# Reading a nanobody interface, change by change

The target is a sequence from an Actinomycetes protein containing a 3-hydroxyacyl-CoA dehydrogenase NAD-binding domain. The site spans helices, strands and loops, and mixes charged side chains with small nonpolar ones.

Target sequence: MKVSVIGCGYLGAVHAAAMASLGHEVVGVDVDEAKISALREGRPPFFEPGLADLLLEAQDKGSLDFTTDIADAADARVHFVCVG

Starting nanobody (VHH) sequence: QVQLVESGGGLVQAGGSLRLSCAASRSRFRIYLMGWYRQAPGKQRELVADIRLRGRTDYADSVKGRFTIARDNAKNTAYLQMNSLKPEDTAVYYCNAIIALRRDEPLWGQGTQVTVSS

Folding the sequences together gives this model.
Amino acid sequence: MKVSVIGCGYLGAVHAAAMASLGHEVVGVDVDEAKISALREGRPPFFEPGLADLLLEAQDKGSLDFTTDIADAADARVHFVCVG
Amino acid sequence: QVQLVESGGGLVQAGGSLRLSCAASRSRFRIYLMGWYRQAPGKQRELVADIRLRGRTDYADSVKGRFTIARDNAKNTAYLQMNSLKPEDTAVYYCNAIIALRRDEPLWGQGTQVTVSS
């Protein structure tokens, strides 16, 4: 199913990678363009073992991508809010 | 709407080479899979080669060692280098692209004729 993760800090990015690894189609949303660019390249701006590989694999399967525009997540059935 | 612009086909003698290109217009999400299918008259469309966002490739057995697929992610463009061409490679070659989070909406080019004369 399609899900969104609003806020791609530590918890949001881990959650997005986990949901994508479970077979969901996930869009991560964050206003920080540098963070989105880093996540797209598998270089999260925080340390978590294995996260970079999960991010890259999910993106390589087309089940995960990121955006700075919340309108791009409008078709998700469930929205996870991970801001704070 | 993402559009695919194909180029590079034509007529070539057996043993020759051609390079196909497929450029995708900008999309909101990245194109995680690009590739080519081909269809000869009276035959079903078959996969030739594809390439994922990180560079993982798949090839049909009939073209392994002769064809090489590559992509330039900054330009949203894929290239198919076709070497040691055989008359059996004669077909219409269709670029294919699949956008992340849109896997049920594959994109197809208009097709490029490749003709290999003996």
């Amino acid at each position: 199913m399609k899900v969104s993760v609003i806020g791609c800090g530590y918890l949001g990015a881990v959650h997005a990678a986990a949901m994508a690894s479970l077979g969901h189609e996930v869009v991560g949303v964050d206003v920080d363009e540098a963070k989105i660019s880093a996540l797209r390249e598998g270089r999260p701006p925080f340390f978590e073992p294995g996260l970079a590989d999960l991010l890259l694999e999910a993106q390589d399967k087309g089940s995960l991508d990121f955006t700075t525009d919340i309108a791009d997540a409008a078709d998700a059935r469930v929205h996870f809010v991970c801001v704070g | 709407q993402v559009q695919l612009v194909e180029s590079g086909g034509g007529l070539v003698q057996a043993g020759g080479s051609l390079r196909l290109s497929c450029a995708a217009s900008r999309s909101r999400f990245r194109i995680y899979l690009m590739g080519w299918y081909r269809q000869a008259p009276g035959k079903q469309r078959e996969l030739v080669a594809d390439i994922r966002l990180r560079g993982r490739t798949d090839y049909a057995d009939s073209v392994k060692g002769r064809f090489t697929i590559a992509r330039d992610n900054a330009k949203n463009t894929a290239y198919l280098q076709m070497n040691s061409l055989k008359p059996e490679d004669t077909a219409v070659y269709y670029c294919n692209a699949i956008i992340a989070l849109r896997r049920d909406e594959p994109l197809w080019g208009q097709g490029t004729q490749v003709t290999v004369s003996s």

Residues are numbered sequentially along each chain, not by an antibody scheme. Every change is to the binder, in its recognition loops CDR1, CDR2 and CDR3. However plausible they look, all structures and binding effects here are computed, not measured.

## 1. p.Arg30Ser

Arg30 in CDR1 forms a salt bridge with target Asp65 and hydrogen-bonds to target Gln59 and the Arg40 backbone. Does p.Arg30Ser raise, lower or preserve binding?

Prediction: It lowers modelled binding sharply, and no reliable pose emerges. Serine is probably too short to span these partners, and it lacks the charge to pair with aspartate.

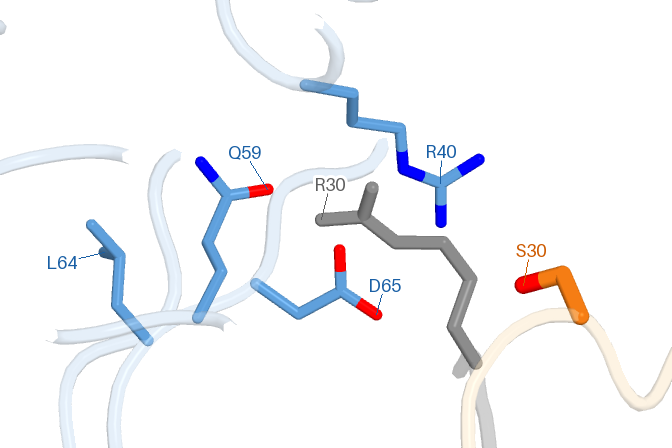
The p.Arg30Ser design laid onto the earlier pose, with the old side chain gray, the new one orange, and target Arg40, Gln59 and Asp65 blue. Each close-up shows one of several predicted models, with close polar atoms joined by dashes; the text goes by what most predictions agree on, which may be fewer bonds.

## 2. p.Arg102Tyr

Arg102 in CDR3 sits near another positive charge, target Lys2. Does p.Arg102Tyr improve recognition of the target?

Prediction: No; computed recognition is about the same. Tyrosine hydrogen-bonds to target Asp75, while binder Arg28 loses its salt bridge to target Asp69. The gain and loss may offset each other.

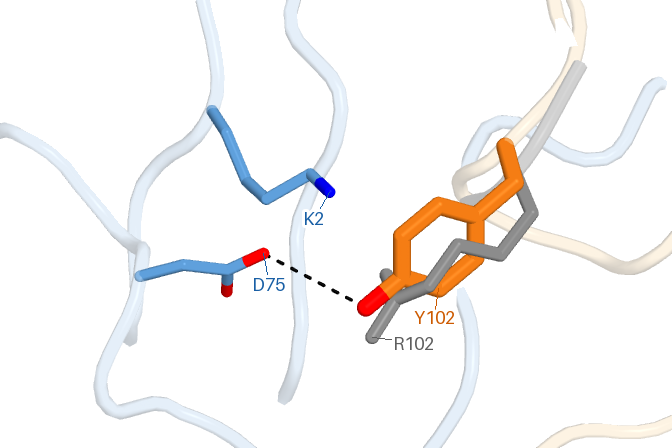
The p.Arg102Tyr change beside target Lys2 and Asp75.

## 3. p.Arg103Pro

Arg103 in CDR3 pairs with target Glu25, hydrogen-bonds to the target's Lys61 backbone and touches its Gly62. Is the p.Arg103Pro design a poorer binder than the current lead?

Prediction: No, it is predicted to be equivalent. Proline rests against Glu25, and a new salt bridge from binder Arg56 to target Glu57 may compensate for the lost bonds.

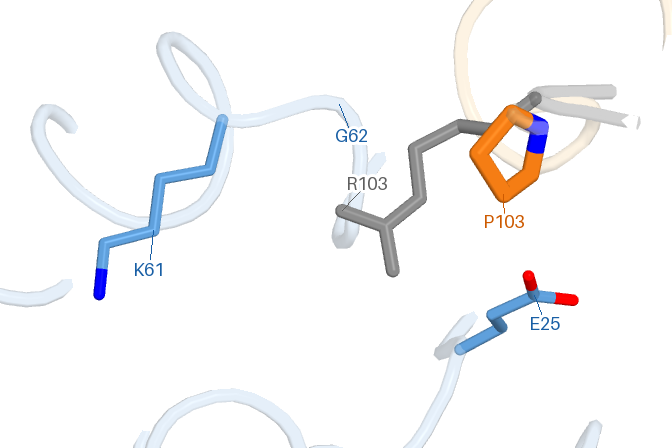
The p.Arg103Pro change with target Glu25, Lys61 and Gly62.

## 4. p.Phe29Val

Phe29 in CDR1 lies against target Val27, Asp65 and Asp72. Is binding raised, lowered or preserved by p.Phe29Val?

Prediction: Expected binding falls steeply, with no dependable placement of the nanobody. The short, branched valine probably cannot reach the surface that the ring covers.

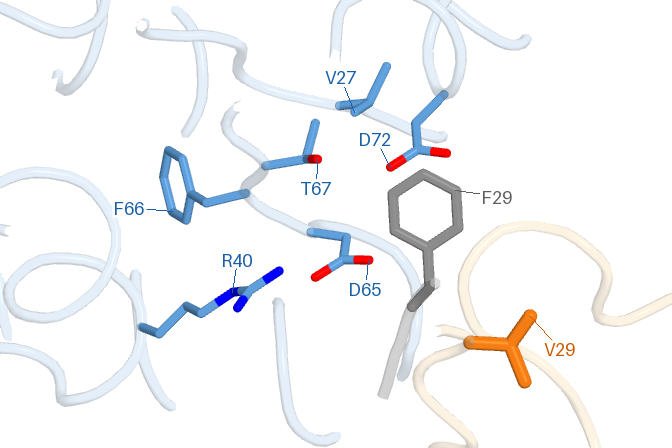
The p.Phe29Val change near target Val27, Asp65 and Asp72.

## 5. p.Arg28Thr

Arg28 in CDR1 forms salt bridges with target Asp69 and Asp72. Does p.Arg28Thr confer improved recognition?

Prediction: Yes, modelled recognition improves, and this design replaces the starting one as the current lead. Threonine stays against Asp72 but makes neither salt bridge. The contacts alone do not explain the gain.

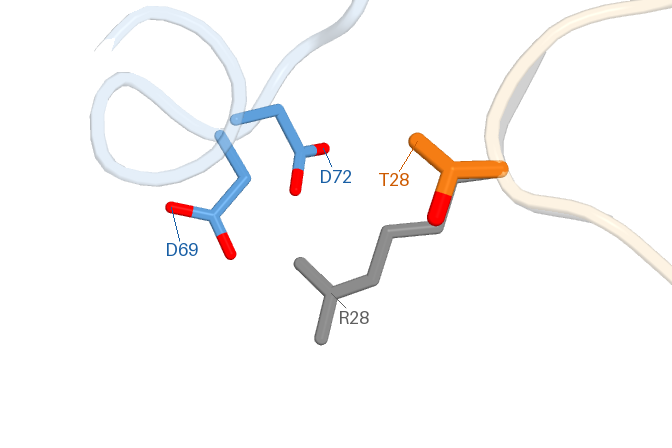
The p.Arg28Thr change with target Asp69 and Asp72.

## 6. p.Phe29Tyr

In the current lead, CDR1's Phe29 touches target Val27 and Asp65. Does p.Phe29Tyr make a poorer binder?

Prediction: Yes, a poorer binder is expected. Tyrosine keeps both contacts and adds hydrogen bonds to target Lys2 and the Asp72 backbone. These may not repay the cost of stripping water from its hydroxyl.

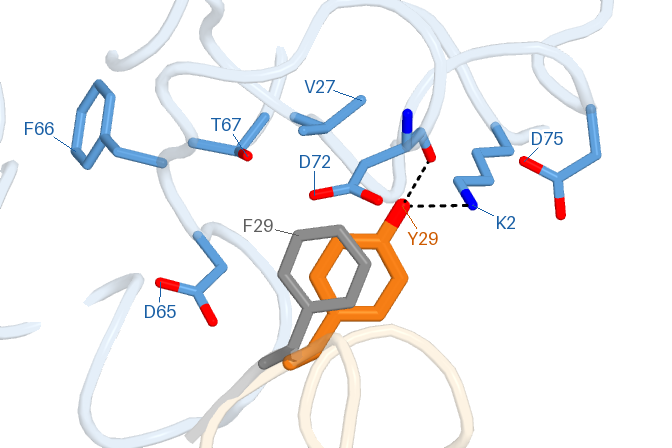
The p.Phe29Tyr change among target Lys2, Val27, Asp65 and Asp72.

## 7. p.Leu101Asp and p.Arg102Thr

In CDR3, Leu101 nestles against the target's Glu25 to Val27 and Ser63 to Asp65 stretches, bonding backbone to backbone with its Gly62. Binder Arg102 only grazes target Lys2 and Glu25. Do p.Leu101Asp and p.Arg102Thr together raise, lower or preserve binding?

Prediction: They lower computed binding greatly, leaving no trustworthy pose. Burying a negative charge near Glu25 and Asp65 is a plausible cause, but neither change is tested alone.

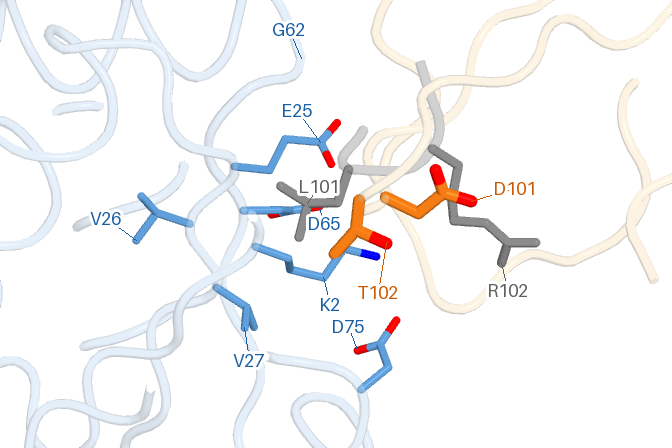
The p.Leu101Asp and p.Arg102Thr design laid onto the earlier pose, near target Lys2, Glu25, Val27 and Asp65.

## 8. p.Arg103Asn

CDR3's Arg103 has its salt bridge to target Glu25 and contacts target Lys61, Gly62 and Ser63. Does p.Arg103Asn improve recognition?

Prediction: No; predicted recognition is essentially unaffected. Asparagine makes just a hydrogen bond to Glu25. Together with the proline result, this suggests that the salt bridge is dispensable.

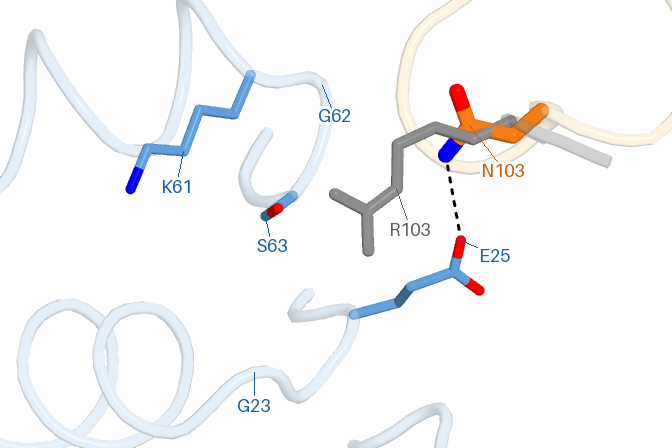
The p.Arg103Asn change beside target Glu25, Lys61, Gly62 and Ser63.

## 9. p.Arg30Tyr

CDR1's Arg30 still links target Arg40, Gln59 and Asp65. Is the p.Arg30Tyr design a poorer binder than the current lead?

Prediction: Yes, it is modelled as far poorer. Tyrosine leans on Arg40 and Asp65 and keeps its backbone bond to Asp65, but the salt bridge and other hydrogen bonds disappear. Since serine also fares badly, arginine's charge and hydrogen bonding seem to matter more than bulk.

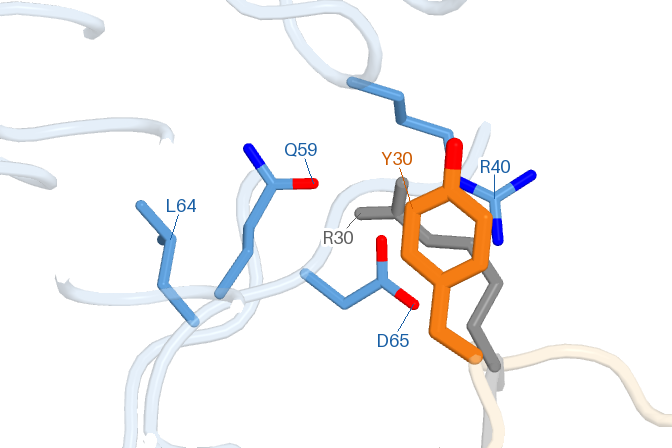
The p.Arg30Tyr change with target Arg40, Gln59 and Asp65.

## 10. p.Phe29Leu

The ring of CDR1's Phe29 covers target Val27 and Asp65. Does p.Phe29Leu strengthen, weaken or preserve binding?

Prediction: It roughly preserves expected binding, and the current lead stays. Leucine touches target Asp65, Thr67 and Asp72. Binder Thr28 trades packing for a hydrogen bond to Asp72, while binder Ala100 and Arg103 stop resting on target Gly62. Alongside valine and tyrosine, this suggests that position 29 suits a fully nonpolar side chain with enough reach.

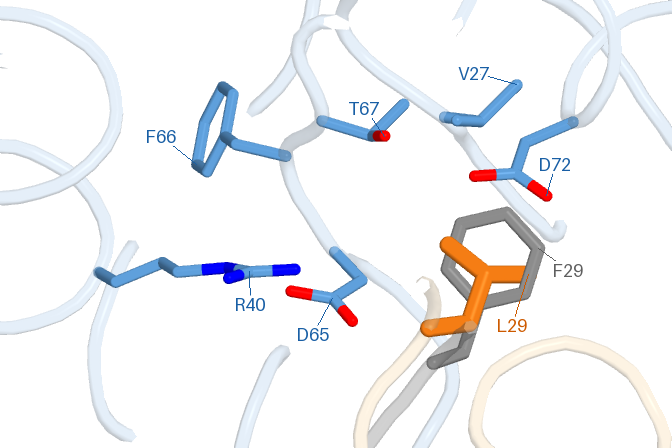
The p.Phe29Leu change near target Val27, Asp65, Thr67 and Asp72.

## 11. p.Leu53Pro

Leu53 in CDR2 hydrogen-bonds through its backbone to target Asp60. Does p.Leu53Pro confer better recognition?

Prediction: No, computed recognition worsens severely, and the pose becomes uncertain. Proline has no backbone amide hydrogen and restricts loop shape, so it probably disrupts the bond to Asp60.

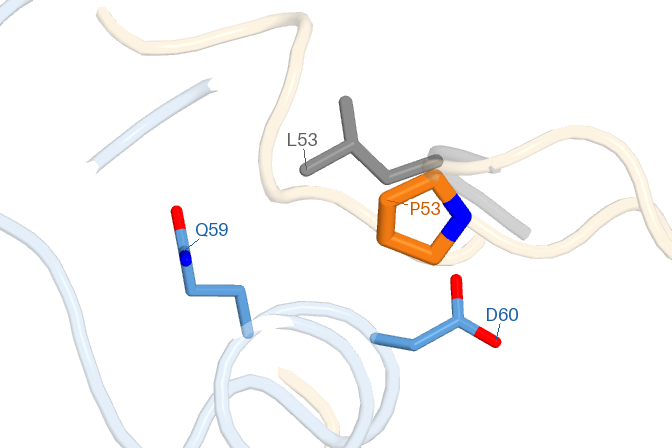
The p.Leu53Pro design laid onto the earlier pose, beside target Gln59 and Asp60.

## 12. p.Leu101Met

CDR3's Leu101 touches both the Glu25 to Val27 and Gly62 to Asp65 stretches of the target. Does p.Leu101Met give a poorer binder?

Prediction: Yes, it is predicted to be poorer. Methionine keeps the first stretch but loses the second, including the backbone bond to Gly62. New hydrogen bonds join its backbone to target Lys2 and binder Arg103 to target Ser63. Leucine's branched shape may fit both stretches better.

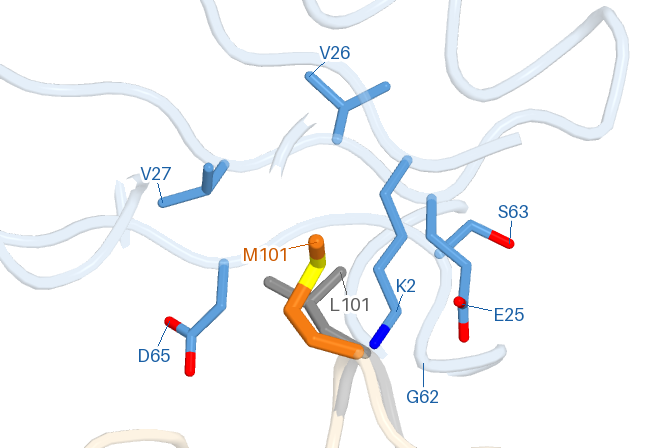
The p.Leu101Met change among target Lys2, Glu25, Val27, Gly62 and Ser63.

## 13. p.Tyr32Asp and p.Arg52Lys

Tyr32 in CDR1 lies over target Lys61 and Gly62, and Arg52 in CDR2 touches target Asp60. Do p.Tyr32Asp and p.Arg52Lys together raise, lower or preserve binding?

Prediction: They lower modelled binding drastically, and no convincing pose remains. Replacing a ring with a negative charge near Asp60 may be costly, though the lysine's share cannot be separated.

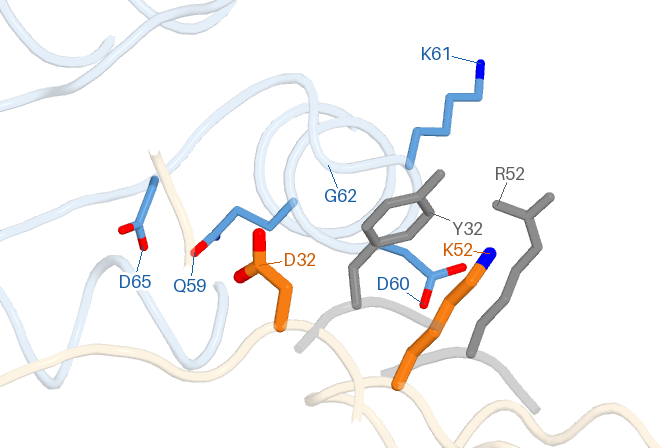
The p.Tyr32Asp and p.Arg52Lys changes with target Asp60, Lys61 and Gly62.

## 14. p.Tyr32Lys

CDR1's Tyr32 sets its ring against target Lys61 and Gly62. Does p.Tyr32Lys improve recognition?

Prediction: No, expected recognition worsens. Lysine touches Gly62 and hydrogen-bonds to the Lys61 backbone. However, binder Leu53 loses its bond to target Asp60, binder Leu101 its contact with target Leu64, and binder Arg103 its salt bridge to target Glu25. A flat ring may seat the surrounding loops better than a flexible, charged chain.

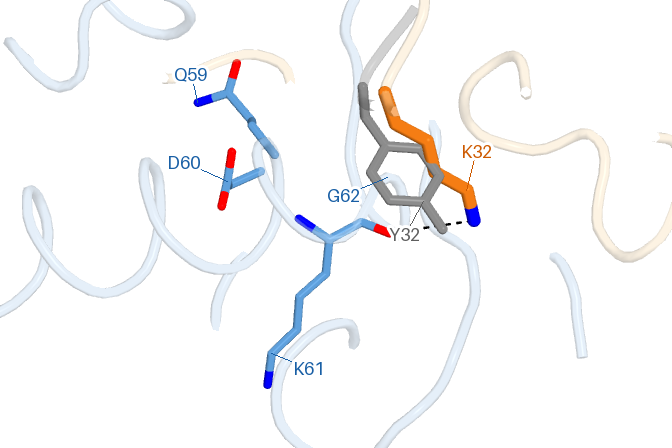
The p.Tyr32Lys change beside target Asp60, Lys61 and Gly62.

## 15. p.Tyr32Phe and p.Arg52Ser

CDR1's Tyr32 meets target Lys61 and Gly62, while CDR2's Arg52 rests on target Asp60. Is the design with p.Tyr32Phe and p.Arg52Ser a poorer binder than the current lead?

Prediction: No, it is computed to be a better binder and becomes the current lead. Phenylalanine keeps the ring's contacts and adds Asp60, which also gains a hydrogen bond from serine and a salt bridge from binder Arg56. Binder Leu101 loses contact with target Leu64, and binder Arg103 with target Gly62 and Ser63. Fuller engagement of Asp60 may outweigh these losses, but neither change can take the credit alone.

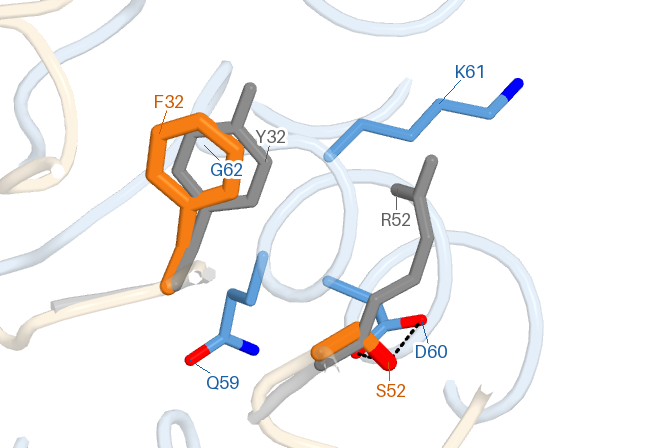
The p.Tyr32Phe and p.Arg52Ser changes near target Asp60, Lys61 and Gly62.

## 16. p.Arg54Asn

Arg54 in CDR2 lies against target Leu56 and Asp60, with its backbone bonded to Asp60. Does p.Arg54Asn raise, lower or preserve binding?

Prediction: It leaves predicted binding about level and is not carried forward. Asparagine retains the Asp60 contacts and hydrogen-bonds to the Leu56 backbone. The swap is probably tolerated because the bond to Asp60 comes from the main chain.

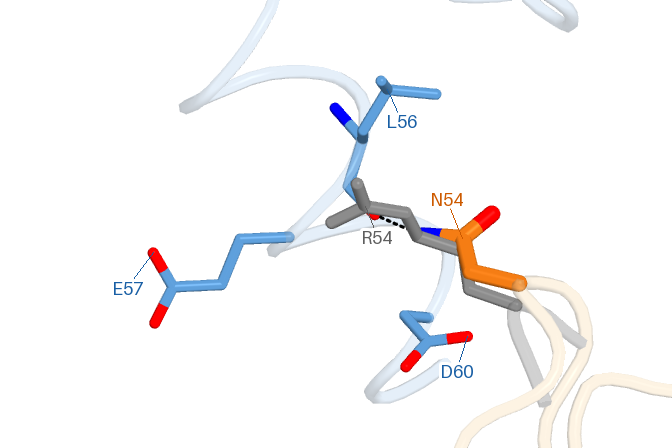
The p.Arg54Asn change with target Leu56, Glu57 and Asp60.

## What this target wants from a binder

The best design carries p.Arg28Thr, p.Tyr32Phe and p.Arg52Ser. It is predicted to bind far better than the starting nanobody, with a confidently modelled interface.

Final sequence: QVQLVESGGGLVQAGGSLRLSCAASRSTFRIFLMGWYRQAPGKQRELVADISLRGRTDYADSVKGRFTIARDNAKNTAYLQMNSLKPEDTAVYYCNAIIALRRDEPLWGQGTQVTVSS

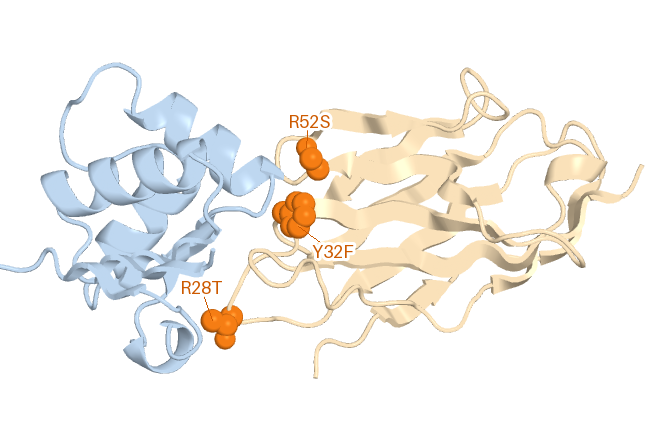
The whole final complex, with the target pale blue, the binder pale orange and the side chains that differ from the start as orange spheres.

The predictions favor a binder with arginine at position 30 to link target Arg40, Gln59 and Asp65, and leucine at 101 against the target's Glu25 to Val27 strand and Gly62 loop. They favor phenylalanine or leucine at binder position 29, an aromatic ring at 32, and threonine over arginine at 28. Around target Asp60, they favor binder Phe32 and Ser52 together, supported by CDR2 backbone hydrogen bonds. Binder positions 54, 102 and 103 tolerate the single changes tried.

The predictions argue against proline at binder position 53, valine or tyrosine at 29, a charged side chain at 32, and replacing Arg30 or Leu101. They also caution against adding polar contacts for their own sake, since a design can gain hydrogen bonds and fare worse, or shed salt bridges and fare better.